The binder covered a surface of helices and loops on a bacterial transcriptional regulator, running from an acidic patch, across a short turn, to a pair of tyrosines with arginines nearby. The binder was an antibody Fv, numbered here sequentially along each chain. All structures and binding effects described were computed, and none was measured experimentally.

Target sequence: MTGSAVSKRIGKRIRQIRGGKSISQEDLAGDAGLNRAYVGYIERGERNPSTETLARIAKALKVPLQKLFE

Starting Fv: VH: QVQLKESGPGLVAPSQSLSITCTVSGFPLSKMDVHWVRQPPGKGLEWLGIIMGRGRTSYDSALMSRLSISKDNSKSQVFLKMNSLQSTDTAMYYCASDENDDDYSLAYWGQGTLVTVSA VL: DVLMTQTPLSLPVSLGDQASISCRSSQILDDDKESPFLEWYLQKPGQSPKLLIYKISERASGVPDRFSGSGSGTDFTLKISGVEAEDLGVYYCFQSLLWPATFGGGTQLEIK

The two are predicted to dock like this:
């Protein structure tokens, strides 16, 4: 799946939260235990990440998982 | 074209430290993820760790207490250091990379350098 | 950590046969069918590994179309239709989605 409106919205929200905390994609990936390129795909809405992946990202960003959907 | 070449000590005594240098050409090291992989003689490939463009690292869980990866972007060199060597650390050591985030893979490999740990 | 289990460990073939190599991960690598971080490598004796397949099913540059990859979830397969002498060596699957990245144990393709 190359992206949906929901995937693009989640990705944009992740990028916004990460940028607001001055966290690089590389650091987010490292803290979440994920490949850096995959974080990039997610932020661009090019992947539909699993709930577990989203939970890892939220934990690394230190926000509740629900924040990624707002 | 991206090229990688490993340079290491060859023979090392047990309990000593290993240092291997990976020299990269054809693409800026500051924008690359560089992986280290080893292969004991007659055995399979083992992933050791990665250093990313901004210098963040991640390591194999079993080796992380003995292993460090660093780099010097201005010299286009990545360094692997492993402490407390044992005979089971005898292996061919490779660095590997790609410059393409869209088709992320280990497209480029060095030729490898053999490290033998022997008394 | 993700364990990648390859079968068989050794695969004797006659030239022209079809070969099939299995790789199973201990965790789901991606919820989508399009994991970009599942790859196959071929290593010939005395050589560095060479990228063969990436993104589960995409052939690397210069790789003949007799090589095909497939799979999703935890089960992945490399197929070689019409094995040629240049295909002999050890095949490894590799995941790099979840750190630490991990290789399968390898499958030796050899003439019977």
């Amino acid at each position: 799946m190359t992206g949906s409106a929901v995937s693009k919205r989640i990705g944009k929200r992740i990028r916004q939260i990460r940028g607001g905390k001055s966290i690089s994609q590389e650091d987010l990936a490292g803290d979440a235990g994920l490949n850096r390129a995959y974080v990039g795909y997610i932020e661009r809405g090019e992947r539909n990440p699993s709930t577990e992946t989203l939970a890892r990202i939220a934990k690394a960003l230190k926000v509740p998982l629900q924040k990624l959907f707002e | 074209q991206v090229q990688l070449k490993e340079s290491g000590p060859g023979l090392v005594a047990p309990s000593q430290s290993l240092s291997i240098t990976c020299t990269v050409s054809g693409f800026p090291l500051s924008k690359m993820d560089v992986h280290w992989v080893r292969q004991p003689p007659g055995k399979g490939l083992e992933w050791l760790g990665i250093i990313m463009g901004r210098g963040r690292t991640s390591y194999d869980s079993a080796l992380m207490s003995r292993l460090s990866i660093s780099k010097d972007n201005s010299k286009s060199q990545v360094f692997l250091k492993m402490n407390s060597l044992q005979s089971t650390d005898t292996a061919m050591y490779y660095c590997a990379s790609d410059e393409n985030d869209d088709d992320y893979s280990l497209a480029y490999w060095g030729q490898g350098t053999l490290v033998t740990v022997s008394a | 950590d993700v364990l990648m289990t390859q079968t068989p460990l050794s695969l004797p073939v006659s030239l022209g046969d079809q070969a099939s190599i299995s790789c199973r991960s201990s965790q789901i690598l991606d919820d989508d069918k399009e994991s970009p971080f599942l790859e196959w490598y071929l290593q010939k004796p005395g050589q560095s590994p060479k990228l063969l397949i990436y993104k589960i099913s995409e052939r690397a540059s210069g790789v003949p179309d007799r090589f095909s990859g497939s799979g999703s979830g935890t089960d992945f397969t490399l197929k070689i239709s019409g094995v040629e002498a240049e295909d002999l060596g050890v095949y490894y699957c590799f995941q790099s989605l979840l750190w630490p990245a991990t290789f399968g144990g390898g499958t030796q393709l050899e003439i019977k």

In the starting model, heavy-chain CDR-H2 faced target E26, D27 and D31, while CDR-H1 and CDR-H3 formed salt bridges with target R36. Light-chain CDR-L3 followed the target's G33 to N35 turn, and CDR-L1 covered target Y38, Y41 and R47. This design was the first incumbent, the running best from which each variant was made and against which it was judged.

Variant 1 combined heavy-chain M to Y at position 52 and D to I at position 101 with light-chain S to N at position 96 and W to N at position 99. It ranked far lower. Heavy-chain Y52 added contact with target R36, but I101 gave up the salt bridge to that arginine and a backbone hydrogen bond to target Y41. Light-chain N96 kept its backbone bond to target N35, while N99 held target G33 but lost L34 and N35. No single mutation could be blamed.

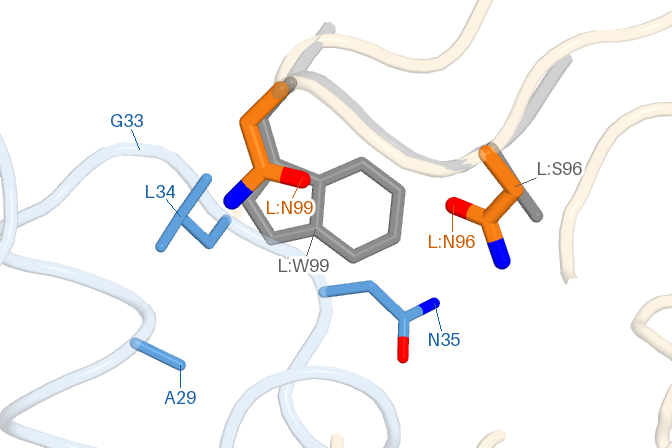
Light-chain W to N at position 99 and S to N at position 96 beside target A29, G33, L34 and N35, with old side chains gray, new ones orange and target residues blue. Throughout, dashed lines are the polar contacts of just the one model drawn; the description keeps to bonds found in a majority of the models.

Variant 2, heavy-chain D to E at position 102, had lower predicted affinity. Both residues hydrogen-bonded to target Y41 through the backbone. Elsewhere, heavy-chain R56 lost its bond to the backbone of target D27, but the local contacts did not explain the cost of the longer acid.

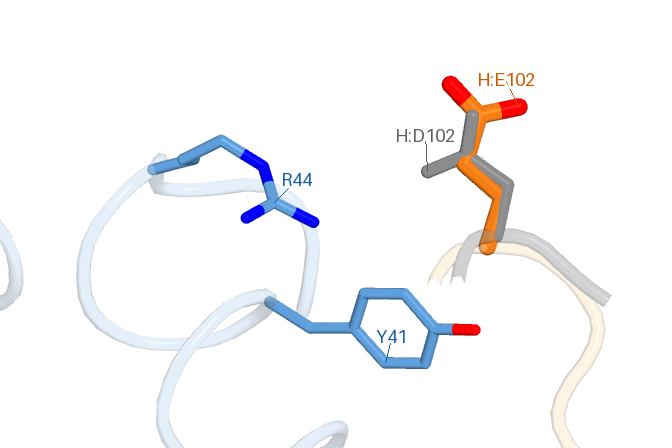
Heavy-chain D to E at position 102, with target Y41 and R44.

Variant 3 changed heavy-chain Y to F at position 104 and was predicted to be harmless, though without benefit, so the incumbent stayed. The tyrosine had rested against target N35 and A37, whereas phenylalanine made no consistent contact. That packing apparently contributed little.

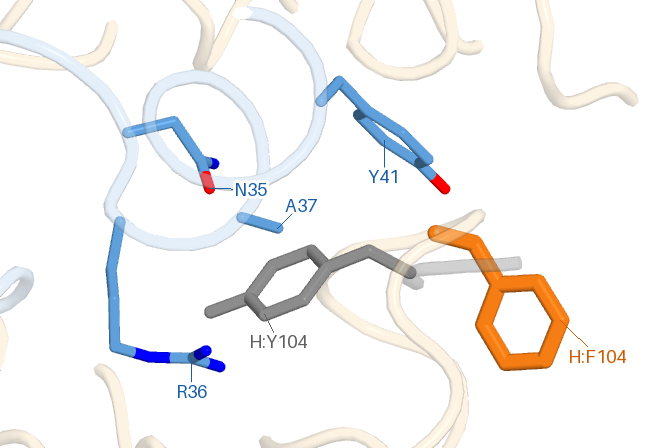
Heavy-chain Y to F at position 104, with target N35, R36, A37 and Y41.

Variant 4, light-chain F to S at position 37, was strongly disfavored by the calculation. The CDR-L1 ring had nestled among target N35, A37, Y38 and Y41, and serine held none of them. Neighboring light-chain P36 also came off target Y41. A small polar side chain probably left this partly aromatic patch uncovered.

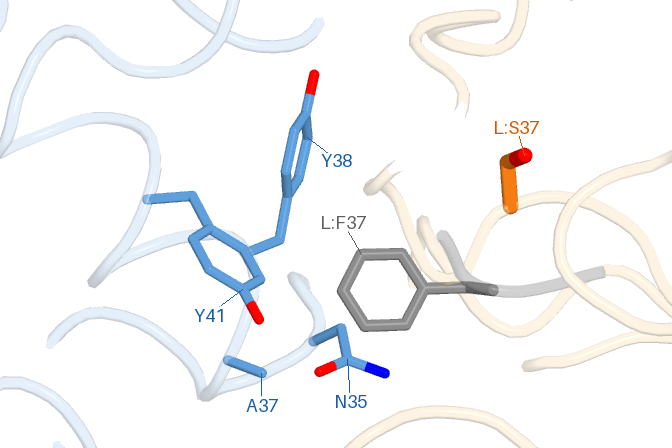
Light-chain F to S at position 37, with target N35, A37, Y38 and Y41.

Variant 5 changed light-chain F to E at position 37, and predicted affinity was much lower. Glutamate traded the ring's contacts for packing and a salt bridge with target R47. Together with the serine result, this suggested that the site needed nonpolar bulk, which a charge pair could not replace.

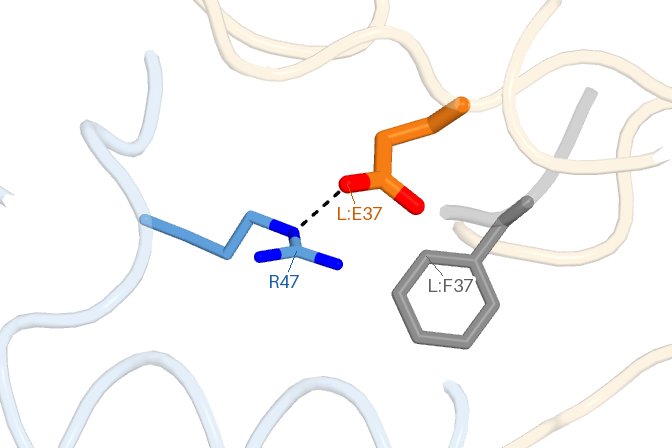
Light-chain F to E at position 37 near target R47, with the old binder laid onto the new pose.

Variant 6, light-chain S to I at position 96, ranked lower. The backbone hydrogen bond to target N35 survived, but others went, including those from light-chain E34 to target R47 and from heavy-chain G53 to target E26. The branched side chain may have shifted how the loops sat on the target.

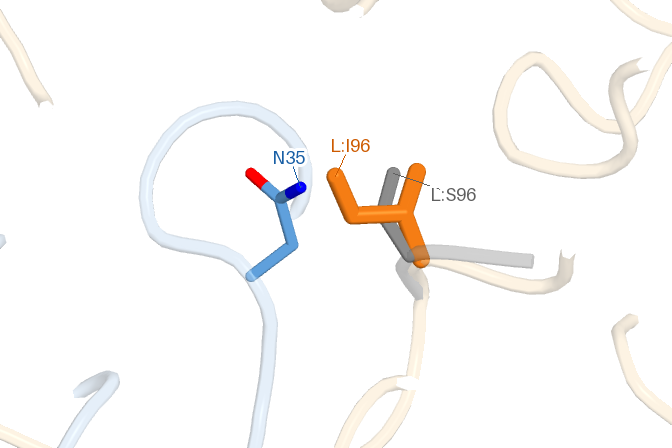
Light-chain S to I at position 96, with target N35.

Variant 7 changed heavy-chain Y to L at position 104, ranked about level with the incumbent and was not kept. Like phenylalanine, leucine let go of target N35 and A37. Hydrogen bonds from heavy-chain D102 to target Y41 and from light-chain D30 to target Y38 also disappeared, suggesting that these too were dispensable.

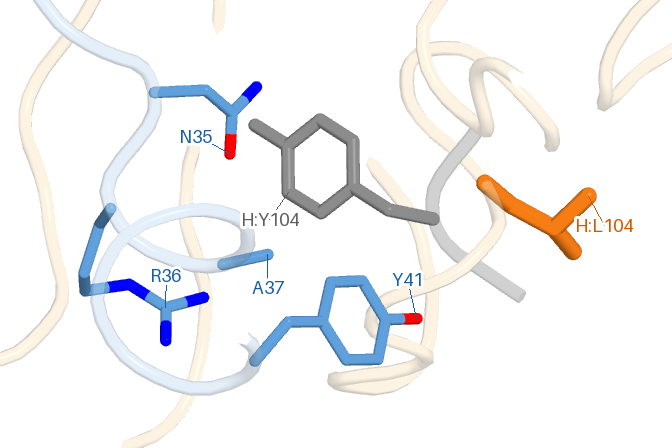
Heavy-chain Y to L at position 104, with target N35, R36, A37 and Y41.

Variant 8, heavy-chain M to I at position 52, was predicted to be harmful. Isoleucine still lay against target E26, but heavy-chain G53, R54 and R56 lost their backbone hydrogen bonds to that glutamate. Branching close to the main chain may have distorted the CDR-H2 loop that cradled the carboxylate.

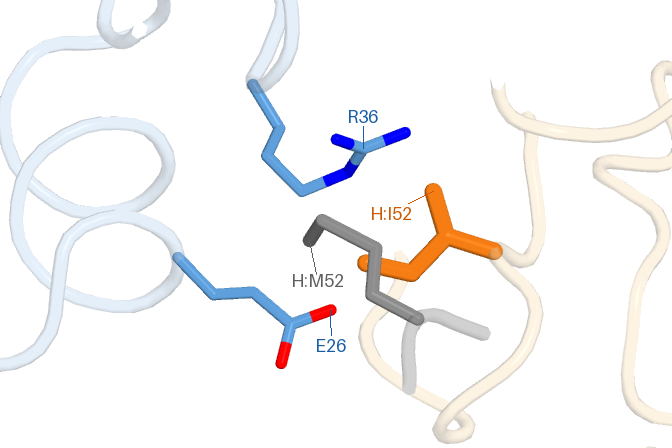
Heavy-chain M to I at position 52, with target E26 and R36.

Variant 9 changed light-chain L to E at position 98 and ranked far lower. Leucine had only grazed target G33, L34 and R56, while glutamate formed a salt bridge with that arginine. Hydrogen bonds to target D27, Y38 and Y41 were lost elsewhere. The new pair perhaps failed to repay the cost of stripping water from a carboxylate.

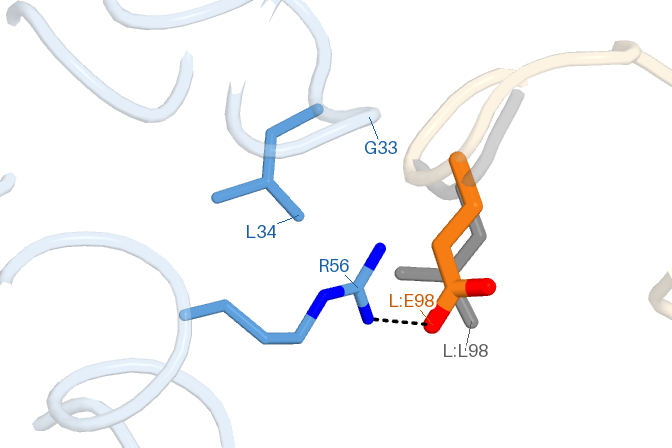
Light-chain L to E at position 98, with target G33, L34 and R56.

Variant 10 combined heavy-chain R to H at position 56, D to V at position 101 and D to Y at position 102 with light-chain S to T at position 96. The calculation strongly disfavored it. Heavy-chain H56 touched only target G30, forfeiting the arginine's hold on target E26 and its salt bridges to D27 and D31. Heavy-chain V101 and Y102 lost the aspartates' target contacts, while light-chain T96 kept its backbone bond to target N35. Lost charge pairing was a plausible cause, though no mutation was isolated.

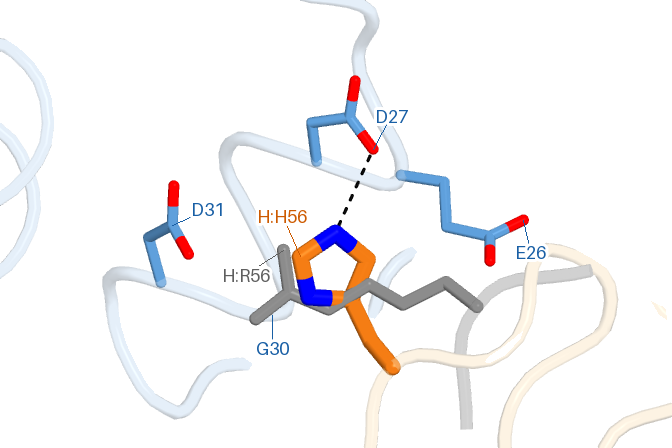
Heavy-chain R to H at position 56, with target E26, D27, G30 and D31.

Variant 11, heavy-chain G to P at position 53, ranked higher and became the incumbent. Proline, lacking an amide hydrogen, gave up glycine's backbone bond to target E26, but its ring leaned against target R36. That packing, perhaps with a stiffer CDR-H2, appeared to outweigh the lost bond.

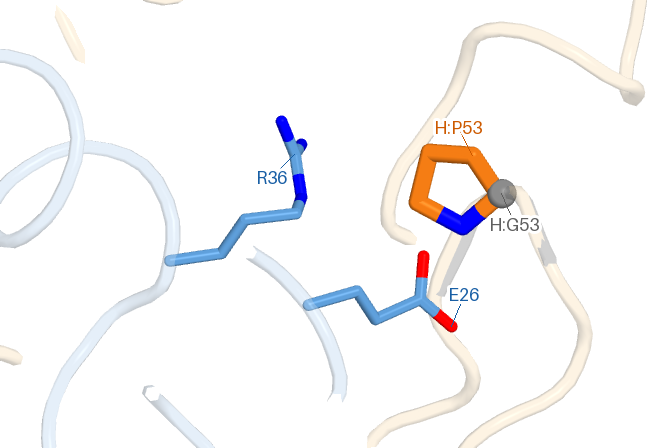
Heavy-chain G to P at position 53, with target E26 and R36.

Variant 12 changed light-chain L to N at position 97 and was predicted to be very harmful. Both residues paired with the backbone of target N35 and touched target Y38, so the contacts alone did not explain the drop. A polar amide was possibly a poorer partner than leucine for the tyrosine ring.

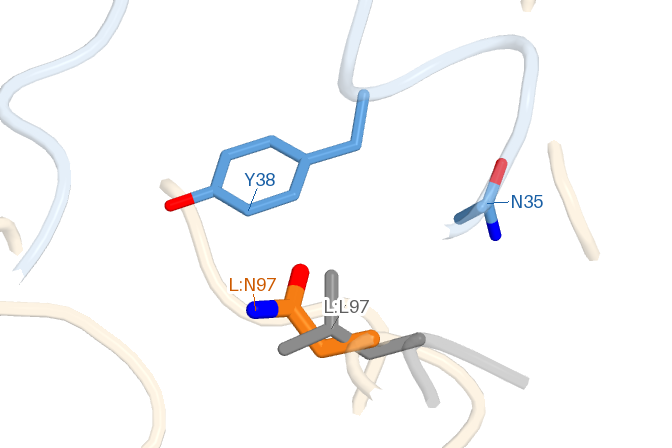
Light-chain L to N at position 97, with target N35 and Y38.

Variant 13 combined heavy-chain P to Y at position 53 and Y to N at position 104 with light-chain P to L at position 36 and L to F at position 97. Predicted affinity was far lower. Heavy-chain Y53 kept target R36 and regained the backbone bond to target E26, while N104 kept target N35 but lost A37. Light-chain L36 and F97 still met target Y41 and Y38, respectively. These modest changes offered no clear explanation, although removing both prolines might have loosened the loops.

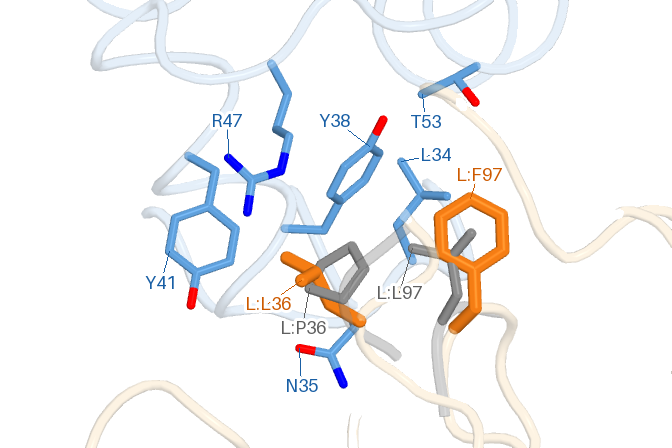
Light-chain L to F at position 97 and P to L at position 36, with target L34, N35, Y38, Y41, R47 and T53.

Variant 14 combined heavy-chain M to K at position 32 and M to W at position 52 with light-chain S to Q at position 96 and W to M at position 99. The calculation favored it, and all four mutations were carried forward. Where methionine had met only target E26, heavy-chain W52 also spread over target A29, G30, N35 and R36. Light-chain Q96 added a side-chain hydrogen bond to target N35, and M99 preserved the packing along target G33 to N35, though not the bond to the L34 backbone. Heavy-chain position 32 stayed off the target, and heavy-chain D101 lost its salt bridge to target R36. Broader packing and the new hydrogen bond were plausible contributors, but their effects could not be separated.

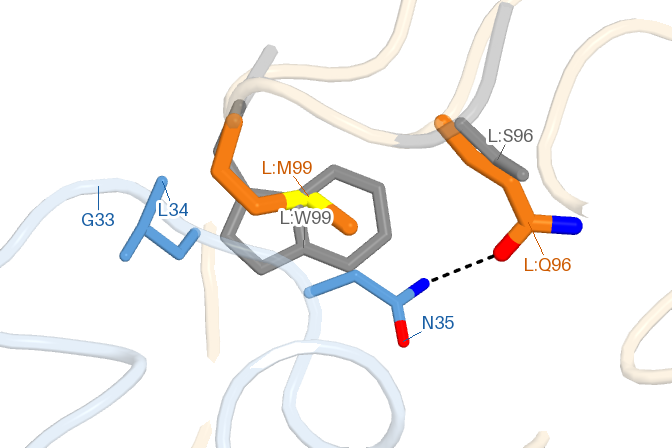
Light-chain W to M at position 99 and S to Q at position 96, with target G33, L34 and N35.

Variant 15, heavy-chain S to V at position 58, was predicted to be helpful and was kept. Serine had made no lasting contact, and valine only brushed target G30. Across the interface, light-chain S35 gained packing with target Y41 and a hydrogen bond to target R47. The slight local contact explained little, so the benefit may have been indirect.

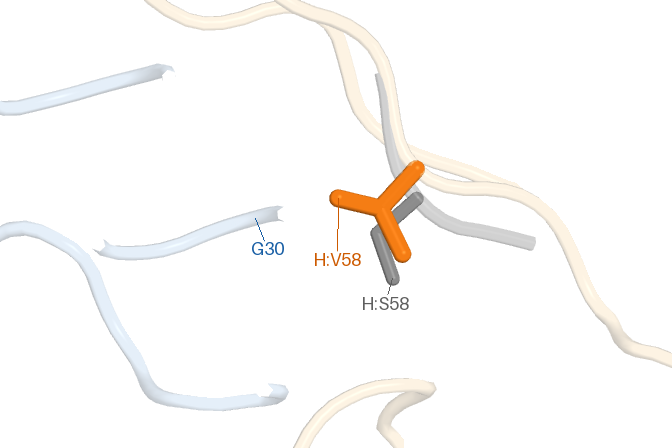
Heavy-chain S to V at position 58, with target G30.

Variant 15 was the best design overall, ranking far higher than the start, with a confidently predicted interface. It carried heavy-chain K32, W52, P53 and V58, and light-chain Q96 and M99.

Final Fv: VH: QVQLKESGPGLVAPSQSLSITCTVSGFPLSKKDVHWVRQPPGKGLEWLGIIWPRGRTVYDSALMSRLSISKDNSKSQVFLKMNSLQSTDTAMYYCASDENDDDYSLAYWGQGTLVTVSA VL: DVLMTQTPLSLPVSLGDQASISCRSSQILDDDKESPFLEWYLQKPGQSPKLLIYKISERASGVPDRFSGSGSGTDFTLKISGVEAEDLGVYYCFQQLLMPATFGGGTQLEIK

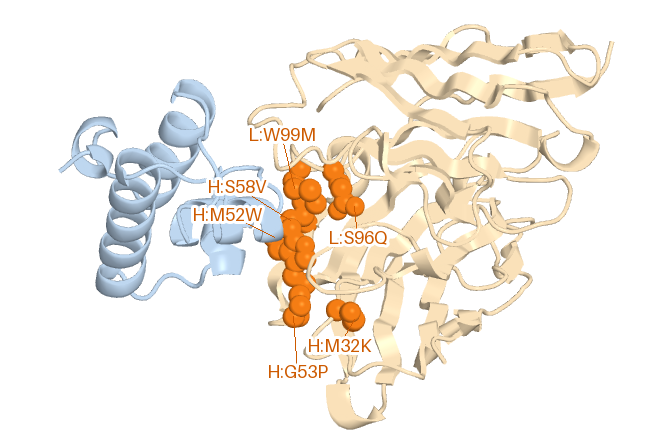
The whole final complex, with the target pale blue, the binder pale orange and side chains that differ from the start as orange spheres.

At the target's acidic patch, the predictions favored a CDR-H2 backbone that hydrogen-bonded to E26, with heavy-chain R56 pairing with target D27 and D31. The best design covered target R36 with an acid at heavy-chain position 33, a broad aromatic at 52 and proline at 53, and had a small hydrophobic residue at 58. On the light chain, the favored side chains were phenylalanine at 37 and leucine at 97 for the target's tyrosine patch, with a hydrogen-bonding glutamine at 96 and a long nonpolar residue at 99 along the target's G33 to N35 turn. Heavy-chain W52 and light-chain Q96 and M99 were supported only as part of a group.

The calculation disfavored polar replacements at light-chain positions 37 and 97, isoleucine at heavy-chain 52 or light-chain 96, and a longer acid at heavy-chain 102, while heavy-chain 104 tolerated other hydrophobic residues. It also disfavored trading a nonpolar side chain for glutamate at light-chain 37 or 98, even though each trade made a salt bridge with a target arginine.